Client: The target is the pesticidal crystal protein Cry22Aa Ig-like domain-containing protein: MNKLLQSLSALGVSATLVTPNLNADATTNTTPQIKGANDIVIKKGQDYNLLNGISAFDKEDGDLTDKIKVDGQIDTSKSGKYQIKYHVTDSDGAIKISTRYIEVK

My starting design is an antibody Fv: VH: EVQLVQSGAEVKKPGESLKISCKGSGYSFTSYWIAWVRQMPGKGLEWMGMIYPGDSDTRYSPSFQGQVTISADKSITTAYLQWSSLKASDTAMYYCARDESDFADGLGYWGQGTLVTVSS VL: DIVMTQTPLSSPVTLGQPASISCRSSQSLLSDDGDNLLSWLQQRPGQPPRLLIYKASNRASGVPDRFSGSGAGTDFTLKISRVEAEDVGVYYCMQNVSQPGTFGGGTKVEIK

Folding the sequences together gives this model.
Amino acid sequence: MNKLLQSLSALGVSATLVTPNLNADATTNTTPQIKGANDIVIKKGQDYNLLNGISAFDKEDGDLTDKIKVDGQIDTSKSGKYQIKYHVTDSDGAIKISTRYIEVK
Amino acid sequence: EVQLVQSGAEVKKPGESLKISCKGSGYSFTSYWIAWVRQMPGKGLEWMGMIYPGDSDTRYSPSFQGQVTISADKSITTAYLQWSSLKASDTAMYYCARDESDFADGLGYWGQGTLVTVSS
Amino acid sequence: DIVMTQTPLSSPVTLGQPASISCRSSQSLLSDDGDNLLSWLQQRPGQPPRLLIYKASNRASGVPDRFSGSGAGTDFTLKISRVEAEDVGVYYCMQNVSQPGTFGGGTKVEIK
């Protein structure tokens, strides 16, 4: 009983009040930035590289462009509006997600 | 349908090596993070680390950094968790899980688990 | 690491009555896009975990509406409005604001 209560108290109550500001930033200082993920229109049948013109930068890590991951795909043979998401994670584990729409006309 | 199928249960002795697997199917394997999660007997879940198979970007939780190796072979859509030297304290259930498409939606797909037992 | 603290450790509940589970994080889980990156998982006995709630309050596909999530920043709550026999299990919160994530210690829900 007392060991469990002391363990729960140490984990949940007093420690968080004493050090909230000191622990608040342990995961990240800044998040990365992604540039070039704006909405565009392309012609039906046009080839398009989803990473073309997309870059990523973090103040602490520098250039992260080669770490960008892409979610989604387009079918340039079919008219439509396609959602593409890009994400990148810096060395501290902070993630940035950018969403764009590509319309095929 | 999306499936994650893990390798079968293992019984090992301390000091032995082990590599367990998680085969993904029904989706683009290279486009989603795969996480490894440990559950020791009667205990909670522990996030061990994760890999993005498309570029092999690999992240470890601090208590597992240097303790295990996470890898993937995209040609057979399989992620791996391996130990160079098992300890009795490695006895646990190990799960692989896939994130949702934009990561922020959590771990939406789970393997069935691989029970690893390490005893002399 | 972001520390996730759950209370209670065990929640015995009379069938048909509500249950409430608290999760507190050592850091804010608010992303720069304005989402609270907190998930809730359910693990029934002998089964893998299952996603219930993502982004603090969104139910995953196939999750009954008796499950609801709320909260922001560092304080989050999972509620089950009327506990059913199939809801027995352990519930975990999980942060997604940093990779890799971290789990709470779990809350066991059981019928008394």

How does it sit on the target?

Consultant: All structures and binding effects here come from computer modelling of the interface, not from measurement. Numbering is sequential along each chain. Binder residues carry HC or LC, for heavy or light chain, and unprefixed residues are the target's.

The Fv lies mostly against the target's strands. HC Trp33 and HC Tyr52 rest against Lys69, while HC Asp55 and HC Asp57 form salt bridges with it. HC Trp33 also hydrogen-bonds to His87, and HC Ser101 to Asp71. HC Asp102 pairs with Lys85, and HC Phe103 touches Ile95. HC Arg59 and LC Gln99 meet the area around Thr89, and LC Asp32 reaches Thr31 and Lys96.

Client: I'm curious whether HC D55Q with LC Q99T is predicted to leave the target bound more firmly than the starting design does.

Consultant: HC Asp55 pairs with Lys69. LC Gln99 hydrogen-bonds to Thr89, lies against Ile95 and makes a backbone bond with Gly93. The prediction is no, less firmly. No reliable pose emerges, so lost polar contacts are only a plausible cause. The start remains the template, meaning the best design so far, on which each variant is built.

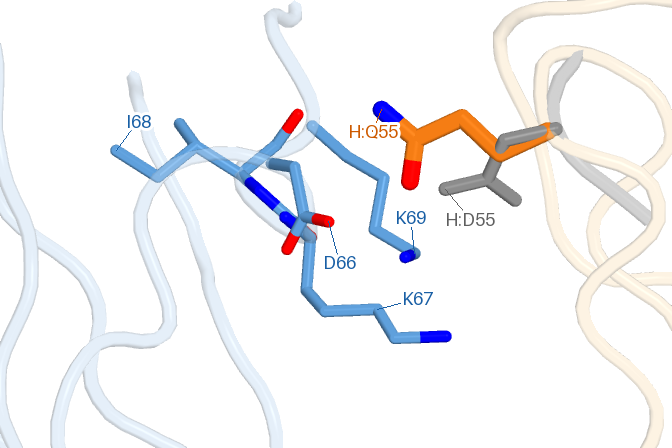
HC D55Q is laid onto the earlier pose near Lys67 and Lys69, with the old side chain gray, the new one orange and target residues blue. Only one of the repeated predictions is pictured each time, with dashes for its possible hydrogen bonds; the text counts only contacts that most of the models share.

Client: HC Phe103 touches Ile95. What does HC F103P do to the modelled strength of the complex?

Consultant: It is predicted to strengthen it, and this variant becomes the template. The pose shifts, and the proline meets both His87 and Ile95, although HC Ser101 loses its hydrogen bond to Asp71. A compact ring that restricts the backbone may seat the loop better against the strands.

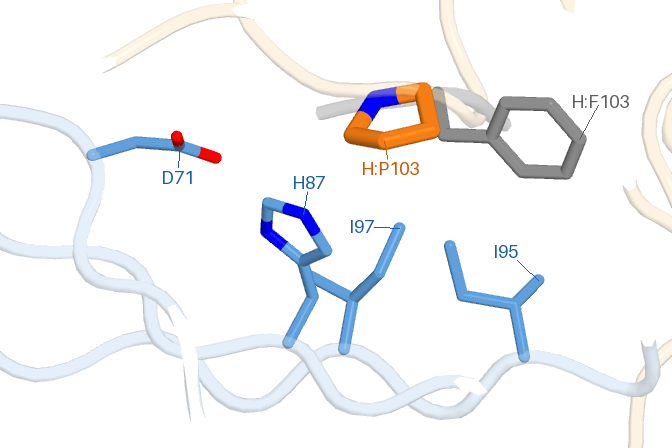
HC F103P is shown with Asp71, His87, Ile95 and Ile97.

Client: HC Ser101 now only grazes Asp71 and Lys85, as LC Ser98 does Gly93. Comment on whether HC S101D with LC S98K favours or disfavours predicted binding.

Consultant: It disfavours binding in the model, so the template stays. The lysine settles against Gly93, but the aspartate gains no firm contact, and HC Asp102 loses touch with Ile97. Another negative charge near Asp71 may be unwelcome, though this pair cannot separate the two effects.

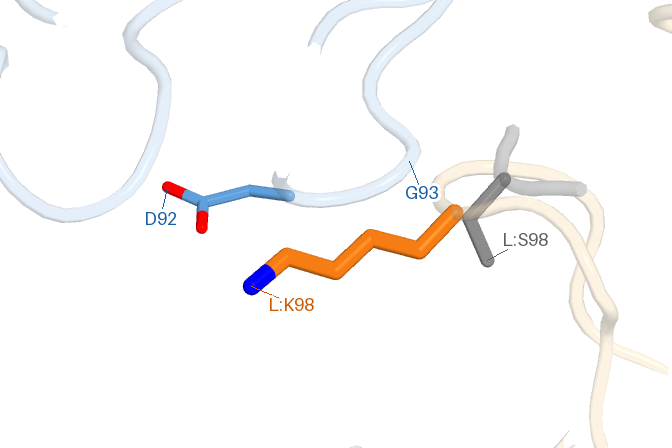
LC S98K is shown beside Asp92 and Gly93.

Client: Is the variant with HC R59Y and LC N96W expected to be a stronger binder?

Consultant: HC Arg59 lies against Thr89 and hydrogen-bonds to the backbone of Thr89 and Asp90, while LC Asn96 just brushes Ile95. The variant is predicted to be a far weaker binder, with no dependable pose. Tyrosine probably cannot reproduce the arginine's bonds, and tryptophan may crowd the interface.

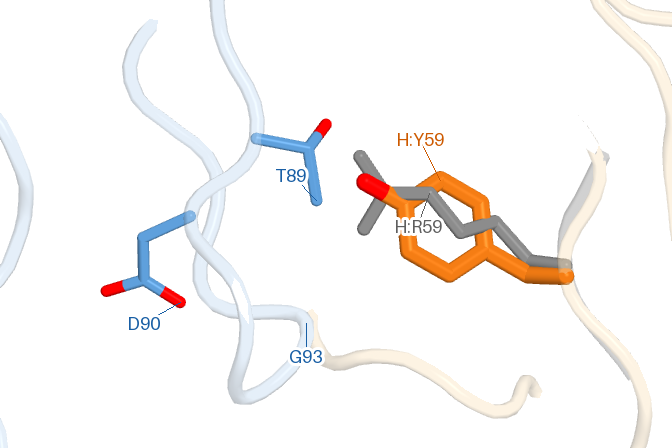
HC R59Y is overlaid on the earlier pose near Thr89, Asp90 and Gly93.

Client: HC Asp57 pairs with Lys69, and HC Asp102 pairs with Lys85 while touching Ile97. Is HC D57N/D102L expected to hold the target more firmly than the template does?

Consultant: No, far less firmly, according to the prediction. The pose is too uncertain to describe. Each mutation removes a negative charge facing a target lysine, which is a likely cost, but neither can be singled out.

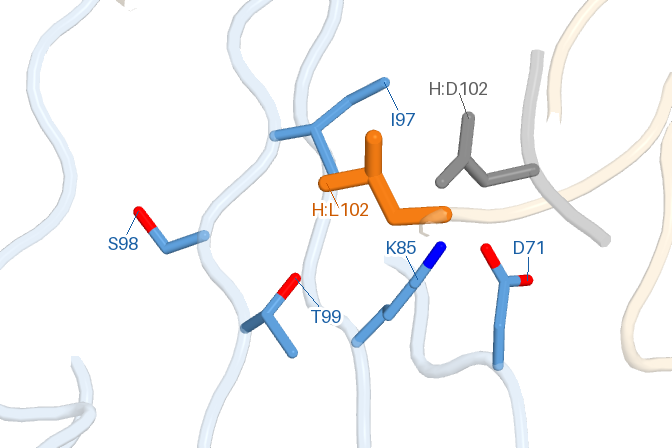
HC D102L is overlaid on the earlier pose near Asp71, Lys85 and Ile97.

Client: HC Ala104 scarcely reaches Ile97, and LC Ser98 scarcely reaches Gly93. What does HC A104Q with LC S98K do to the complex?

Consultant: It strengthens the modelled complex, and both mutations enter the template. The glutamine rests on Ile97 and the lysine on Gly93, so the longer side chains seem to close small gaps. LC S98K also appears in the less favoured variant with HC S101D, so the accompanying mutation matters, and the lysine's own contribution is unknown.

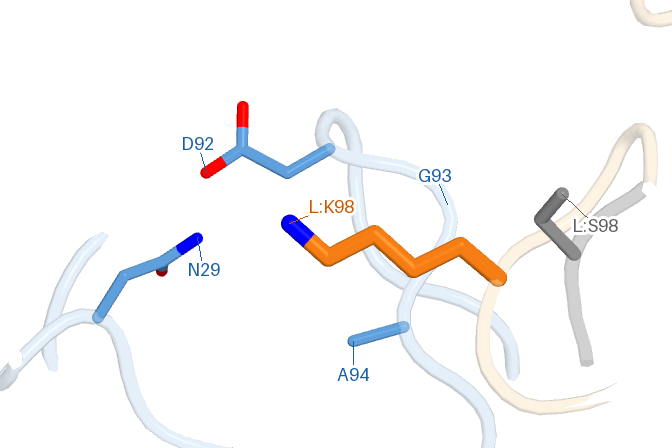
LC S98K is shown with Asp92, Gly93 and Ala94.

Client: Comment on whether HC Y52E/R59Y favours or disfavours computed binding.

Consultant: In the template, HC Tyr52 lies against Lys69 and His87, and HC Arg59 holds the backbone of Thr89 and Asp90. The pair strongly disfavours predicted binding and yields no trustworthy pose. Losing an aromatic surface and the arginine's bonds could both matter. Both variants with HC R59Y fare badly, which casts suspicion on it without isolating it.

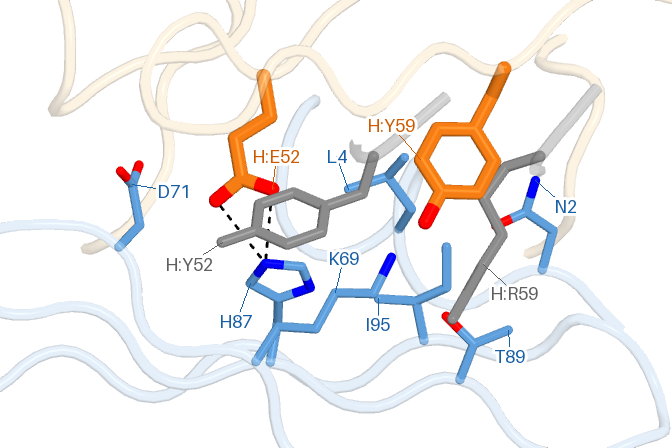
HC Y52E/R59Y is shown with Lys69, Asp71, His87 and Thr89.

Client: HC Ser31 skims Val70 and Asp71, and HC Tyr32 skims Asp71. Is the HC S31R/Y32K variant modelled as a stronger binder?

Consultant: Yes, it is predicted to be far stronger, and it becomes the template. HC Arg31 lies against Asp71 and hydrogen-bonds to Gln73, while HC Lys32 forms a salt bridge with Asp71. Giving that acid a positive partner probably outweighs the loss of the bridge between LC Asp32 and Lys96.

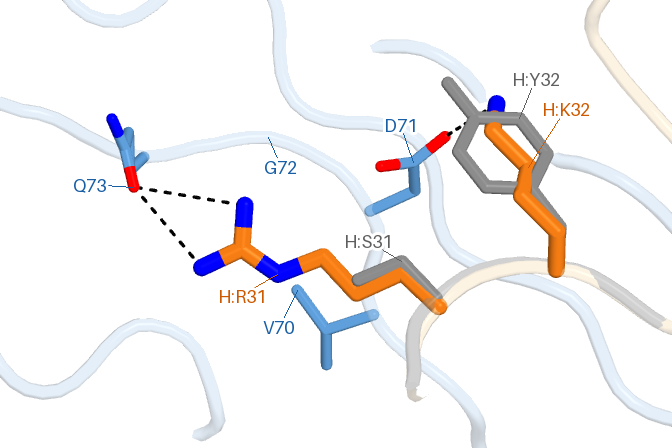
HC S31R/Y32K is shown with Val70, Asp71, Gly72 and Gln73.

Client: HC Tyr52 touches Lys69 and His87, and HC Asp55 pairs with Lys69. I'm curious whether HC Y52T/D55S is predicted to leave the target more firmly bound.

Consultant: No, the computed hold is much weaker. In a shifted pose, the threonine keeps only His87, while the serine touches Lys69 and hydrogen-bonds to Asp71. HC Trp33 leaves Lys69, and HC Lys32 loses its bridge to Asp71 and sits near the like-charged Lys85. The smaller, neutral residues apparently fail to keep the charges aligned.

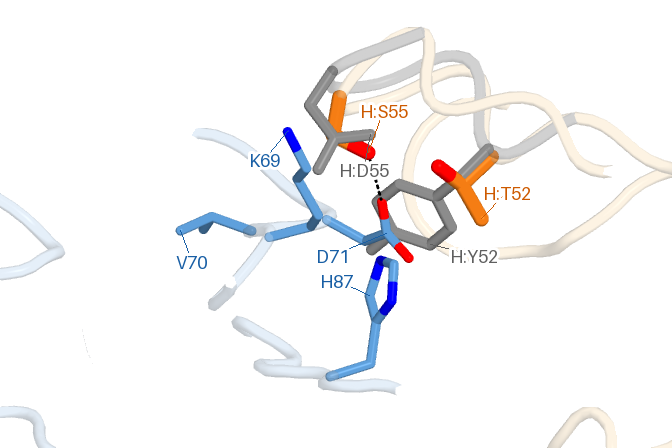
HC Y52T/D55S is shown with Lys69, Asp71 and His87, with the old binder laid onto the new pose.

Client: What does HC D55Y alone do to the computed strength of the complex?

Consultant: It replaces that same salt-bridge partner of Lys69, and is expected to weaken the complex greatly. The tyrosine touches Lys69, Asp71 and His87 and bonds to the backbone of Val70 and Asp71. But the pose moves: HC Arg31 takes over the Asp71 bridge from HC Lys32, and HC Trp33 loses Lys69 and its bond to His87. The new contacts seem a poor trade for the arrangement they displace.

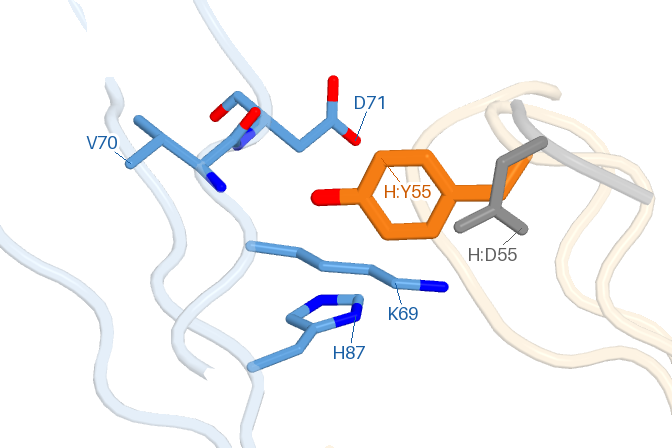
HC D55Y is shown with Lys69, Val70, Asp71 and His87, with the old binder superimposed on the new pose.

Client: HC Arg31 contacts Asp71 and Gln73, and HC Tyr52 contacts Lys69 and His87. Does HC R31S/Y52F favour or disfavour predicted binding?

Consultant: It does neither to any notable degree in the model, so the template is kept. Phenylalanine preserves both ring contacts, and serine still touches Asp71 but loses the Gln73 bond. HC Lys32 now also packs against Asp71, and LC Asp32 regains its bridge to Lys96. Unless opposing effects cancel, the tyrosine's hydroxyl looks dispensable, and HC Lys32 may matter more than HC Arg31.

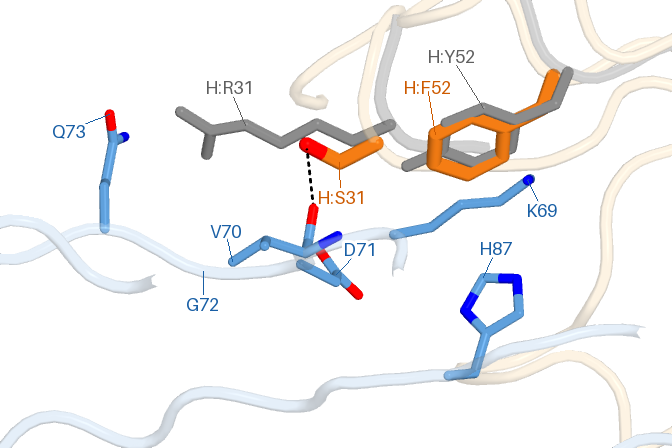
HC R31S/Y52F is shown with Lys69, Asp71, Gln73 and His87.

Client: HC Asp55 pairs with Lys69, while HC Ser101 hardly meets Asp71 or Lys85. Is HC D55Y/S101D expected to be a stronger binder?

Consultant: No, it is predicted to be far weaker. The new aspartate bridges to Lys85, and the tyrosine rests on Lys69 and His87. Yet the pose shifts, with the same losses at HC Lys32 and HC Trp33 as under HC D55Y alone. The added bridge apparently cannot offset that disruption.

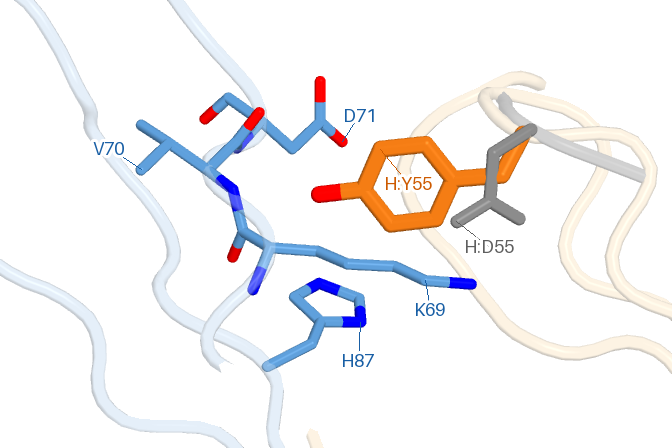
HC D55Y is shown near Lys69, Asp71 and His87, with the old binder placed on the new pose.

Client: HC Gln104 rests on Ile97. I wonder whether HC Q104Y is expected to hold the target more firmly than the template does.

Consultant: No, less firmly in the prediction. The tyrosine touches His87, Ile95 and Ile97 and hydrogen-bonds to His87 and Thr89. However, HC Trp33 and HC Tyr52 lose their His87 contacts, and HC Asp102 comes close to the like-charged Asp71. The large ring probably gains its contacts at its neighbours' expense.

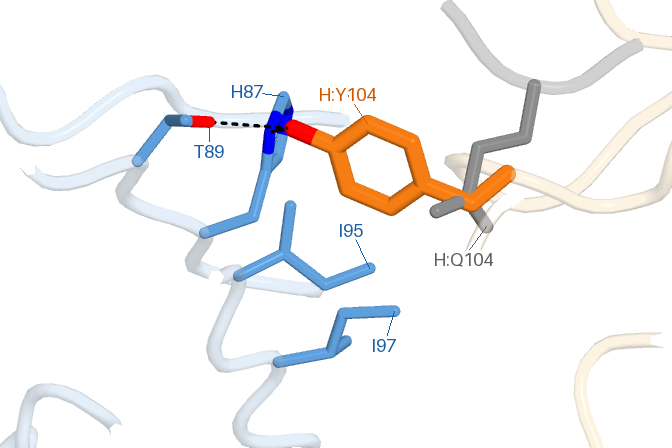
HC Q104Y is shown with His87, Thr89, Ile95 and Ile97.

Client: Comment on whether HC R59A with LC D33E favours or disfavours modelled binding.

Consultant: HC Arg59 bonds to the backbone of Thr89 and Asp90, and LC Asp33 pairs with Lys96 in the template. The change disfavours computed binding. Glutamate keeps the Lys96 bridge, but alanine finds no lasting contact. HC Tyr52 also slips off His87, and LC Asp32 off Thr31. Losing the arginine is the likelier cause, though it is not isolated.

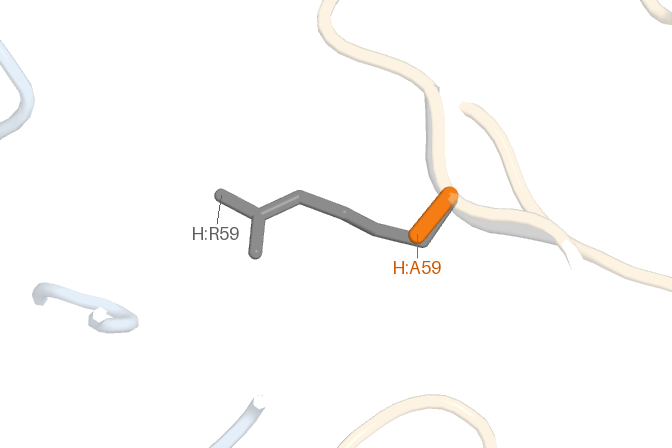
HC R59A is shown with the old binder laid onto the new pose and no target residue near enough to draw.

Client: HC Pro103 sits against His87 and Ile95. Is HC P103K predicted to be a stronger binder?

Consultant: No, it is modelled as weaker. The lysine has no stable target contact, and neighbouring HC Asp102 loses both its Lys85 bridge and its contact with Ile97. This fits the idea that proline shapes the loop in a way a flexible, charged residue cannot.

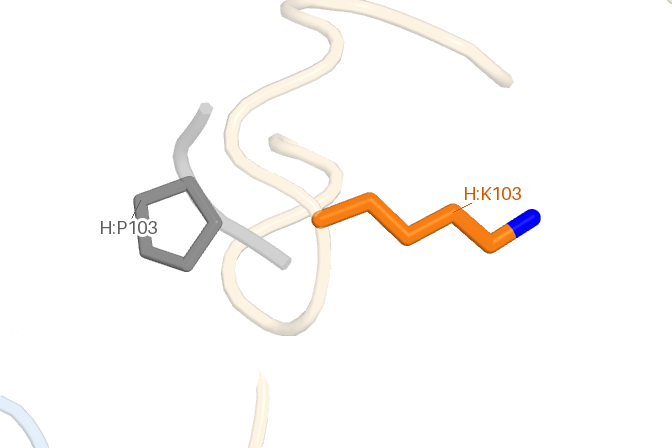
HC P103K is shown with the old binder superimposed on the new pose and no target residue within drawing range.

Client: Which design comes out best overall?

Consultant: The template carrying HC S31R/Y32K/F103P/A104Q and LC S98K, which is predicted to bind far better than the start, with a confidently modelled interface: VH: EVQLVQSGAEVKKPGESLKISCKGSGYSFTRKWIAWVRQMPGKGLEWMGMIYPGDSDTRYSPSFQGQVTISADKSITTAYLQWSSLKASDTAMYYCARDESDPQDGLGYWGQGTLVTVSS VL: DIVMTQTPLSSPVTLGQPASISCRSSQSLLSDDGDNLLSWLQQRPGQPPRLLIYKASNRASGVPDRFSGSGAGTDFTLKISRVEAEDVGVYYCMQNVKQPGTFGGGTKVEIK

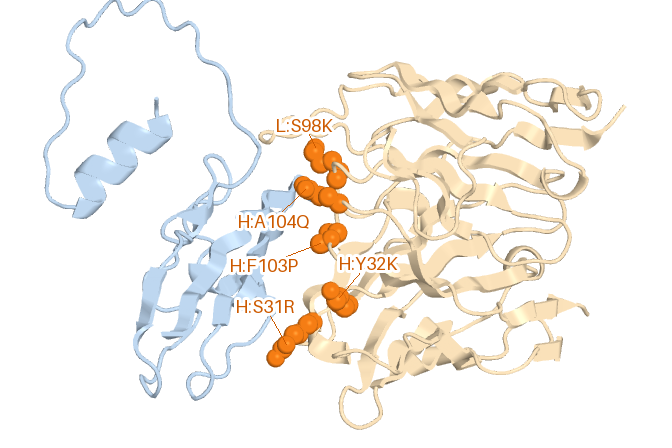
The whole final complex is shown with the target pale blue, the binder pale orange and side chains that differ from the start as orange spheres.

Client: What does this target want from a binder?

Consultant: The predictions favour matched charges: aspartates at HC 55 and HC 57 for Lys69, aspartate at HC 102 for Lys85, an acid at LC 33 for Lys96, and lysine at HC 32 for Asp71. Arginine at HC 31 appears optional.

They also favour tryptophan at HC 33 and tyrosine or phenylalanine at HC 52 against Lys69 and His87, with proline at HC 103 and glutamine at HC 104 over Ile95 and Ile97. Around Thr89 and Gly93, the best design keeps the hydrogen bonds of HC Arg59 and LC Gln99, with LC Lys98 alongside.

They argue against tyrosine at HC 55 or HC 104 and lysine at HC 103. Less certainly, since the evidence comes from paired mutations, they discourage aspartate at HC 101, replacing HC Arg59 and neutralising the acids that face target lysines. Extra contacts seem to help little when they disturb the network around Lys69, Asp71 and His87.